# Shaping an antibody against a fulvocin C-related protein

The surface covered by this antibody Fv combined a helical face, where nonpolar side chains lay among charged ones, with a neighboring stretch of polar loops. It belonged to the bacteriocin fulvocin C-related protein of Xanthomarina gelatinilytica.

Target sequence: MKKILILILVTAFHFSCENSDIEIDNYEQEQIENVLALEGQNQRDAYVLLDNKLKYKLWFDKLNYTKSNLSVEQANAVDKLLTIIEPNFFEFENSKNSKYINRIEDWMLLAKKTFNKKEFILTFVTINNQRVDYDGGCACNRSEDYCWFSDCESSSCNSSYTGCGLLWNSTCNGECV

Starting antibody: VH: EVQLQQSGAELVRPGASVKLSCTGSGFFQWDGVVHWVKQRPEQGLEWIGRINSEKGETKYDPKFQGKATMTADTSSNTAYLQLSSLTSEDTAVYYCARRFFMFRYYWGQGTTLTVSS VL: DIVMTQSQKFMSTSVGDRVSVTCKASQNIDEFLAWYQQKPGQSPKALIYSAVIRASGVPDRFTGSGSGTDFTLTISNVQSEDLAEYFCQQNYKRPLTFGAGTKLELK

Backbone model:
């Protein structure tokens, strides 16, 4: 708290501090934990049902926890992403998220310099830092091709829900081929 | 900064072959798909194909099958476009492009190829 | 192949005007459309992607709209530096295809 406040005062002339941690009650925390205990498509389905506040809290906590295992440069990139996102970030999927998308695009320049593809996927495209394979469903978004080895291609799979792409904020509409 | 640097202008005779290059700097190693595009004033922009340099996989527009050959060298972050059996119809500016974020592409500066007797 | 049609090859305008460049796809391409600006001797510059998202550094006077088959690039308050050729491009299905272009001219 006080260390965050000191950092905020140094940069406060040019940045908002509203995008820090948020308080949730025990019931809300249980909803997040229930999502994290699931796997595969069941996990994505449960995540999609979280409201925006809880999606934000899930990613805020995951990203801050993950920083302890990252390089200084990688941790700095995480911190910059945390200054951009807020609960309202999750109101629209990435391809339609005009309020935030240009700041995310600028941030992506930094992220691609400091993370390799697999590190990026584990940090920003999974909620538990583990590669996840999905039974019988779409596993990627065609605009945000974060497939482990291959390209995200159109397929006959059906999905209209989020749970793919950066911070799971894009529709799953393709398969990694 | 992300940049795609293409090889210099080429003046070649009909029937010859030419190999054009496109070198990326920065972060392109983990996003290794390179697209090639031909531009002529009256024909507009035509997609030639793309190569996934990580897998060595290619996809071509059928119109360029047999005319164009795409290869890549991942160690130098360079993609190549070879054009064979050159004719005056191959006179064009050739671009490489790579996806950065979403479907926003970065484009090389273009290579002018002139096929003339 | 998906045919991208820009029905106007040339459009005349004046500084300060509002101009709309249209593009029609031969089949549904959802939002997978980009708009490019190209000036003589330069490579294409991305203006809009995903039909409506303005690329970083592109002025607010450029807006994209549409989905499915009918797409529009609108330039409000046209400036002299906006005199260029404008292409649409679909990213829905290979081969990637482009419109023939619309040249924006002063007058």
């Amino acid at each position: 708290m006080k260390k965050i406040l000191i950092l905020i005062l140094v940069t406060a002339f040019h940045f908002s501090c509203e995008n820090s941690d948020i308080e949730i009650d025990n019931y809300e925390q249980e909803q997040i934990e229930n999502v994290l205990a699931l796997e595969g498509q069941n996990q994505r389905d449960a995540y999609v049902l979280l409201d925006n506040k809880l999606k934000y809290k899930l990613w805020f906590d995951k990203l801050n926890y993950t920083k302890s295992n990252l390089s200084v440069e990688q941790a700095n990139a995480v911190d910059k992403l945390l200054t951009i996102i807020e609960p309202n970030f999750f109101e629209f999927e990435n391809s339609k998220n005009s309020k935030y998308i240009n700041r995310i695009e600028d941030w992506m320049l930094l992220a691609k310099k400091t993370f390799n593809k697999k590190e990026f996927i584990l940090t920003f495209v999974t909620i538990n830092n583990q590669r996840v394979d999905y039974d019988g469903g779409c596993a990627c978004n065609r605009s945000e091709d974060y497939c482990w080895f291959s390209d995200c291609e159109s397929s006959s799979c059906n999905s209209s829900y989020t749970g793919c792409g950066l911070l799971w904020n894009s529709t799953c509409n393709g398969e990694c081929v | 900064e992300v940049q795609l640097q293409q090889s210099g202008a080429e003046l070649v005779r009909p029937g010859a072959s030419v190999k054009l290059s496109c070198t990326g700097s920065g972060f392109f190693q983990w996003d290794g798909v390179v697209h090639w595009v031909k531009q002529r004033p009256e024909q507009g922009l035509e997609w030639i194909g793309r190569i996934n340099s990580e897998k060595g996989e290619t996809k071509y527009d059928p119109k360029f099958q047999g005319k164009a050959t795409m290869t890549a060298d991942t160690s130098s972050n360079t993609a190549y476009l070879q054009l064979s059996s050159l004719t005056s119809e191959d006179t064009a500016v050739y671009y490489c492009a790579r996806r950065f974020f979403m479907f926003r592409y970065y484009w090389g500066q273009g290579t002018t190829l002139t096929v003339s007797s | 192949d998906i045919v991208m049609t820009q029905s106007q090859k040339f459009m005349s305008t004046s500084v300060g005007d509002r101009v709309s460049v249209t593009c029609k796809a031969s089949q549904n391409i959802d939002e997978f459309l980009a708009w490019y600006q190209q000036k003589p001797g330069q490579s294409p510059k991305a203006l809009i992607y995903s039909a409506v998202i303005r690329a970083s550094g592109v002025p607010d006077r450029f807006t994209g709209s549409g989905s499915g088959t009918d797409f529009t690039l609108t330039i409000s308050n046209v400036q002299s530096e906006d005199l260029a050729e404008y292409f649409c491009q679909q990213n829905y299905k290979r081969p990637l295809t482009f419109g023939a272009g619309t040249k924006l001219e002063l007058k």

Every complex was modeled, and every binding outcome was predicted from those models rather than measured. Residues were numbered sequentially along each chain. Each candidate was built on and compared with the running best, initially the starting antibody.

## CDR-L1 and the tip of CDR-H3

The first candidate, light-chain F to W at position 32, was predicted to bind about as well as the start. In CDR-L1, phenylalanine had only grazed target R142, S143 and N173. The larger tryptophan rested against R142, but light-chain Y49 lost its contacts with target E105, and light-chain I53 left target I101. These changes may have offset each other, and the replacement was not kept.

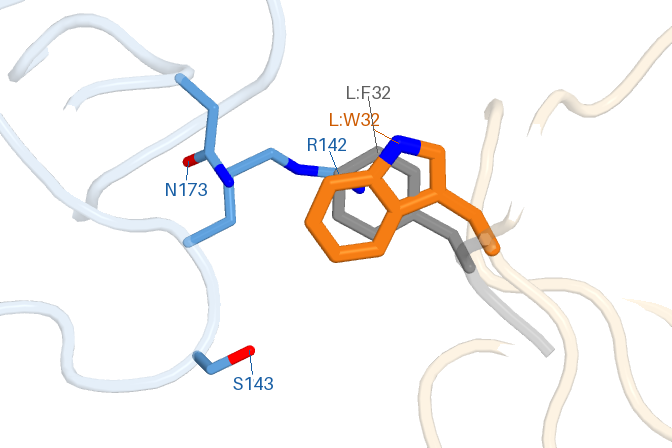
Light-chain F to W at position 32 is shown with the old side chain (gray) overlaid on the pose of the new (orange), beside target R142, S143 and N173 (blue). The close-ups each come from a single predicted structure, whose polar contacts are dashed; the text follows the consensus of the predictions, so the two can differ.

Heavy-chain F to K at position 101 was predicted to weaken binding. This CDR-H3 phenylalanine had lain against target I101, I104, E105 and M108, a largely nonpolar helical patch. Burying a charge there would probably be costly, although the lysine variant could not be placed reliably. Phenylalanine stayed.

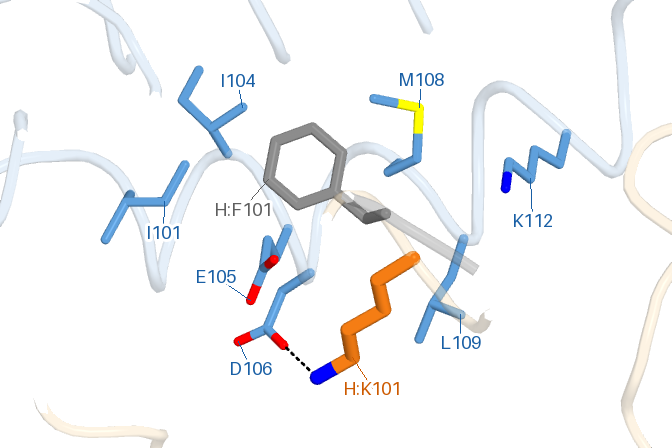
Heavy-chain F to K at position 101 is shown with target I101, I104, E105 and M108.

The next candidate combined heavy-chain E to V at position 54, F to R at position 101 and F to N at position 103 with light-chain Y to N at position 49. It was a poorer predicted binder and was dropped. Heavy-chain E54 had scarcely reached the target, but the three rings had met the helical patch, target S143 and target E105, respectively. Their loss plausibly mattered, though no dependable pose emerged and no single replacement could be blamed.

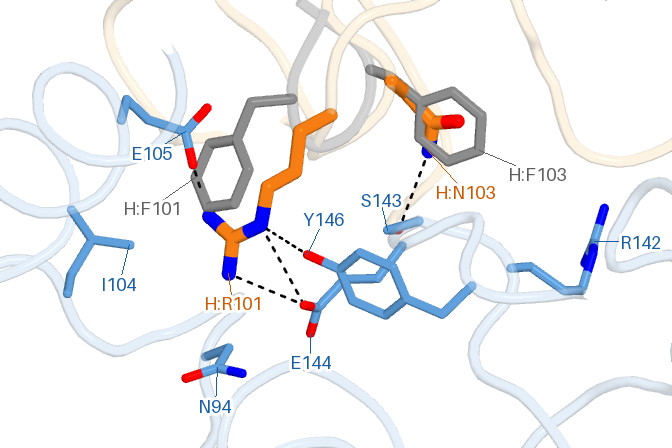
Heavy-chain F to R at position 101 and F to N at position 103 are shown with target I104, E105, S143 and E144.

With light-chain F to L at position 32, predicted affinity rose. Leucine only brushed target R142, so its own contacts did not explain the gain. Nearby, heavy-chain R99 shifted its hydrogen bonding from the backbone of target R142 to that of S143 and D145, and settled against Y146. The smaller side chain may have let the loops seat differently. This candidate became the running best.

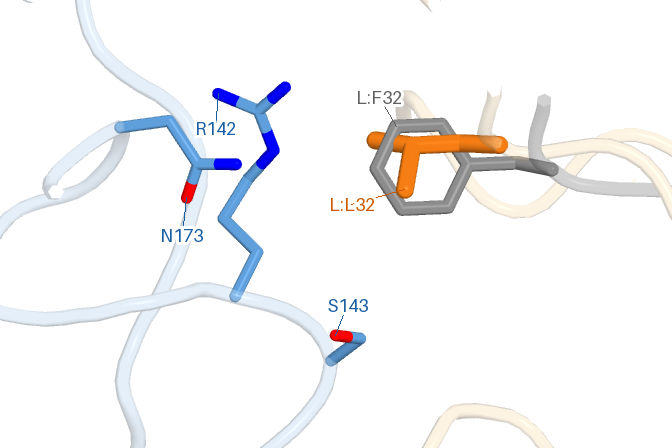
Light-chain F to L at position 32 is shown with target R142, S143 and N173.

## The base of CDR-H3 and the rim

Heavy-chain R to E at position 99 was predicted to strengthen binding. Glutamate gave up arginine's contacts with target S143, D145 and Y146 and formed no lasting ones itself. Elsewhere, heavy-chain F28 came against target L109 and K112 as heavy-chain F27 left L109. The contacts offered no clear reason for the benefit of this charge reversal, which was carried forward.

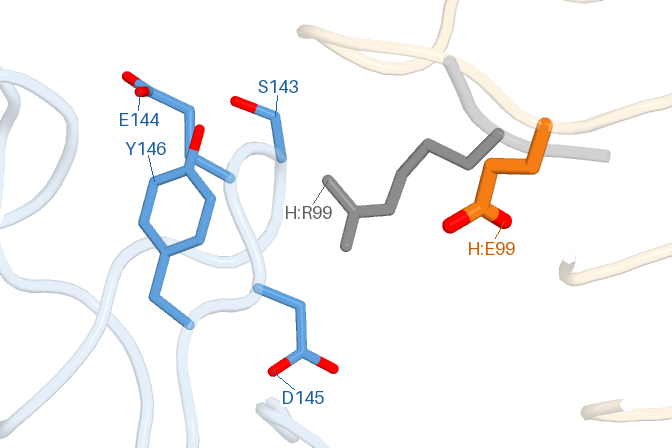
Heavy-chain R to E at position 99 is shown with target S143, E144, D145 and Y146.

Light-chain D to N at position 30 left predicted affinity essentially unchanged. Neither side chain engaged the target consistently, so this CDR-L1 charge apparently mattered little. The running best stood.

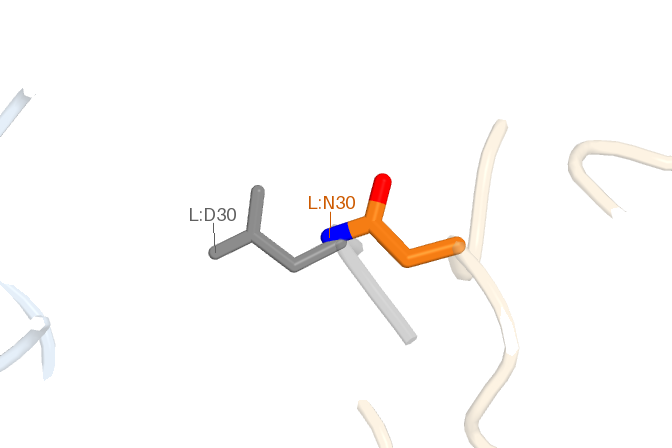
Light-chain D to N at position 30 is shown with no target residue near enough to draw.

## The helical face and its surroundings

Heavy-chain W to E at position 30, R to V at position 50 and F to Y at position 101, together with light-chain I to E at position 53, gave a far poorer predicted binder. Heavy-chain W30 had nestled among target K112, N116, K117, F120 and Y146 and hydrogen-bonded to the F115 backbone; glutamate held none of these. Valine lost the salt bridge to target D151, and light-chain E53 lost contact with target I101. Tyrosine preserved phenylalanine's contacts, which suggested that the damage came from the other replacements. All were discarded.

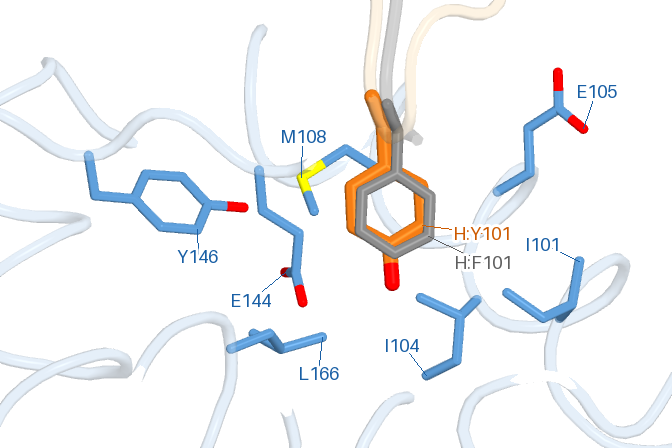
Heavy-chain F to Y at position 101 is shown with target I101, I104, M108 and E144.

A candidate with heavy-chain F to I at position 101 was predicted to bind worse and was set aside. The ring had spanned target I101, I104, M108 and E144, whereas isoleucine reached only M108, although heavy-chain M102 picked up target I101. Nonpolar character alone seemed insufficient, as the patch apparently suited a broad, flat side chain.

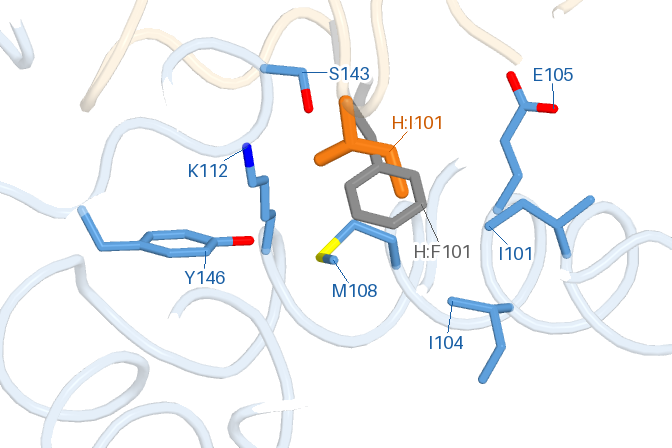
Heavy-chain F to I at position 101 is shown with target I101, I104 and M108.

Another candidate joined heavy-chain F to W at position 101 and M to L at position 102 with light-chain E to D at position 31 and R to E at position 94. Predicted affinity rose. Tryptophan kept phenylalanine's contacts, added target E105 and L166, and hydrogen-bonded to E144. Leucine retained methionine's contacts with target S143 and E144 while reaching I101. Aspartate formed a salt bridge with target K96, which the longer glutamate had hardly met, whereas light-chain E94 gave up a salt bridge to target E153. All four replacements entered the running best, with their individual contributions unresolved.

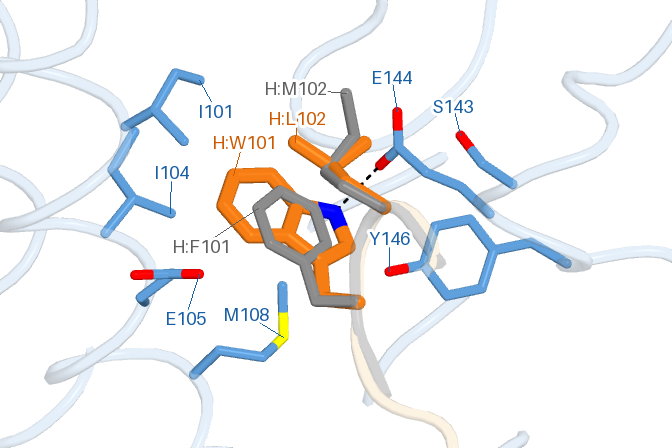
Heavy-chain F to W at position 101 and M to L at position 102 are shown with target I101, I104, M108, S143 and E144.

Heavy-chain F to W at position 100 was predicted neither to strengthen nor to weaken binding appreciably. Both rings lay against target L109 and K112, with tryptophan trading M108 for E105. The extra bulk seemed to shift the contact without improving it, and phenylalanine was retained.

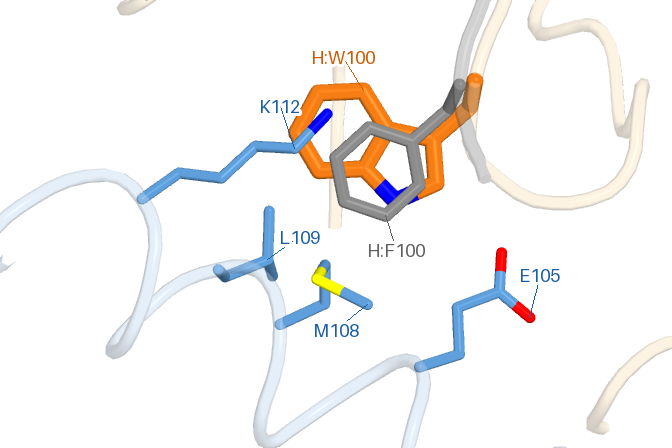
Heavy-chain F to W at position 100 is shown with target E105, M108, L109 and K112.

## CDR-L3 and the center of the interface

After light-chain Y to F at position 92, predicted affinity held about level. This CDR-L3 residue still touched target S154 and hydrogen-bonded through its backbone to R142, adding a similar bond to S154. The hydroxyl appeared dispensable, but the running best was unchanged.

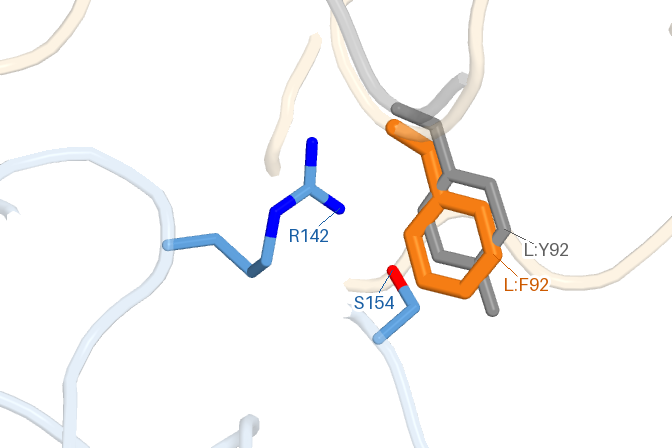
Light-chain Y to F at position 92 is shown with target R142 and S154.

Heavy-chain Q to S at position 29, K to D at position 55 and F to G at position 103, combined with light-chain Y to N at position 92, were predicted to weaken binding. Serine fell short of target K112 and K113, aspartate lost the salt bridge to target D151, and glycine removed the ring beside target R142 and S143. Asparagine made a backbone hydrogen bond to target S154 but none to R142. Any of these losses could have contributed, and the candidate was dropped.

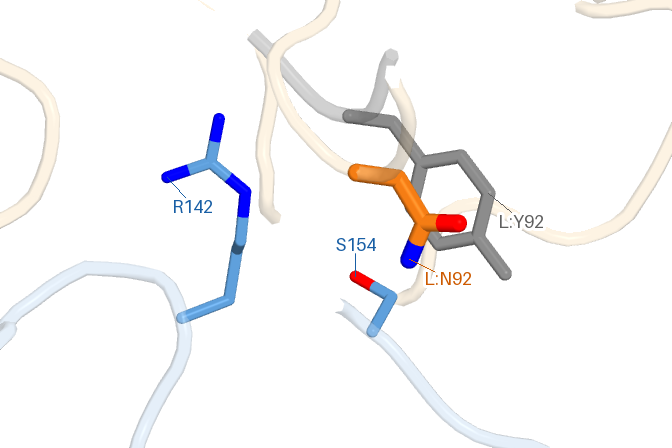
Light-chain Y to N at position 92 is shown with target R142 and S154.

With heavy-chain W to N at position 101 and light-chain D to Q at position 31, I to N at position 53 and R to N at position 54, predicted affinity fell sharply. Heavy-chain N101 hydrogen-bonded to target E105 and Y146 but kept only M108 of tryptophan's packing partners. The light chain lost its salt bridge to target K96 and its hydrogen bonds to S98, N102 and E105, while gaining one to the S95 backbone. The new polar contacts apparently could not repay the combined losses, and none of the replacements was kept.

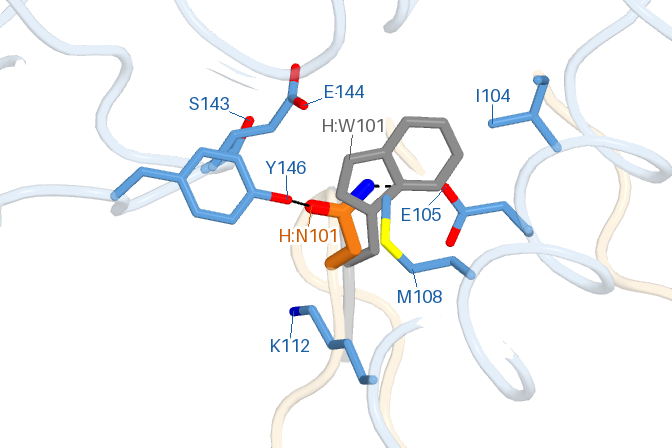
Heavy-chain W to N at position 101 is shown with target I104, E105, M108, E144 and Y146.

Light-chain Y to L at position 92 gave a comparable predicted binder and was not adopted. Leucine lost contact with target S154 but preserved the hydrogen bond to R142. That bond used the antibody's backbone, which probably explained why a ring was unnecessary.

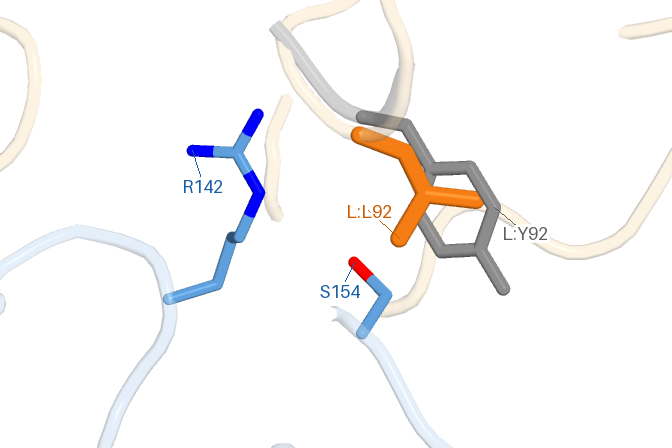
Light-chain Y to L at position 92 is shown with target R142 and S154.

A candidate with heavy-chain W to Y at position 101 was predicted to bind about as well as the running best, which remained in place. Tyrosine covered target I101, I104, M108 and E144, but lacked the contacts with E105 and L166 and the hydrogen bond to E144. Aromatic coverage of the patch thus seemed more important than anything peculiar to tryptophan.

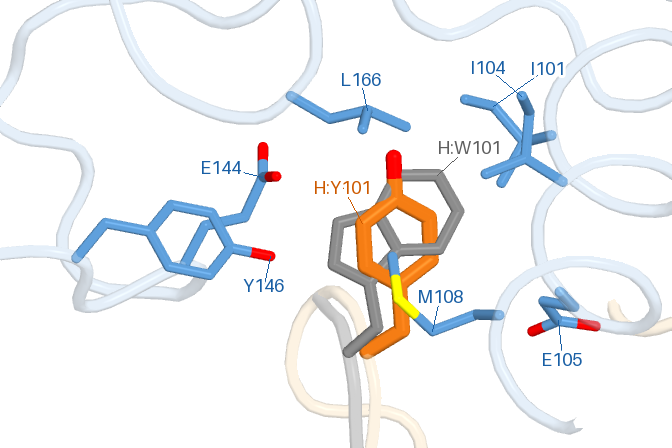
Heavy-chain W to Y at position 101 is shown with target I101, I104, M108, E144 and L166.

## The interface as a whole

The best design overall carried heavy-chain E99, W101 and L102 with light-chain D31, L32 and E94. It was predicted to bind far better than the start, and its interface was modeled with confidence.

Final antibody: VH: EVQLQQSGAELVRPGASVKLSCTGSGFFQWDGVVHWVKQRPEQGLEWIGRINSEKGETKYDPKFQGKATMTADTSSNTAYLQLSSLTSEDTAVYYCAREFWLFRYYWGQGTTLTVSS VL: DIVMTQSQKFMSTSVGDRVSVTCKASQNIDDLLAWYQQKPGQSPKALIYSAVIRASGVPDRFTGSGSGTDFTLTISNVQSEDLAEYFCQQNYKEPLTFGAGTKLELK

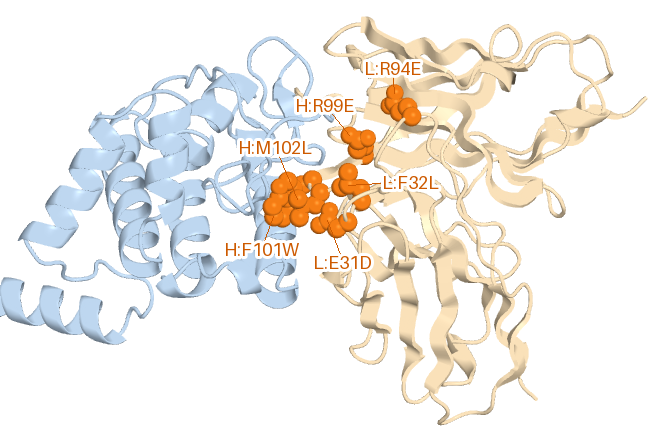
The final complex is shown with the target in pale blue, the antibody in pale orange and the side chains that differ from the start as orange spheres.

The predictions most clearly favored an aromatic ring at heavy-chain position 101, spread over target I101, I104 and M108. Nonpolar neighbors flanked it: heavy-chain F or W at position 100 against target L109 and K112, and heavy-chain L102 and F103 along the target loop from R142 to E144. Heavy-chain W30, light-chain I53 and the salt bridge from light-chain D31 to target K96 also appeared useful, though they were changed only in combinations.

Single replacements favored leucine over phenylalanine at light-chain position 32 and glutamate over arginine at heavy-chain position 99, probably through indirect effects. Light-chain position 92 accepted Y, F or L. The predictions gave no reward for enlarging the rings at light-chain position 32 or heavy-chain position 100, and they argued against stripping several packing residues at once or placing a charged or smaller nonaromatic side chain at heavy-chain position 101.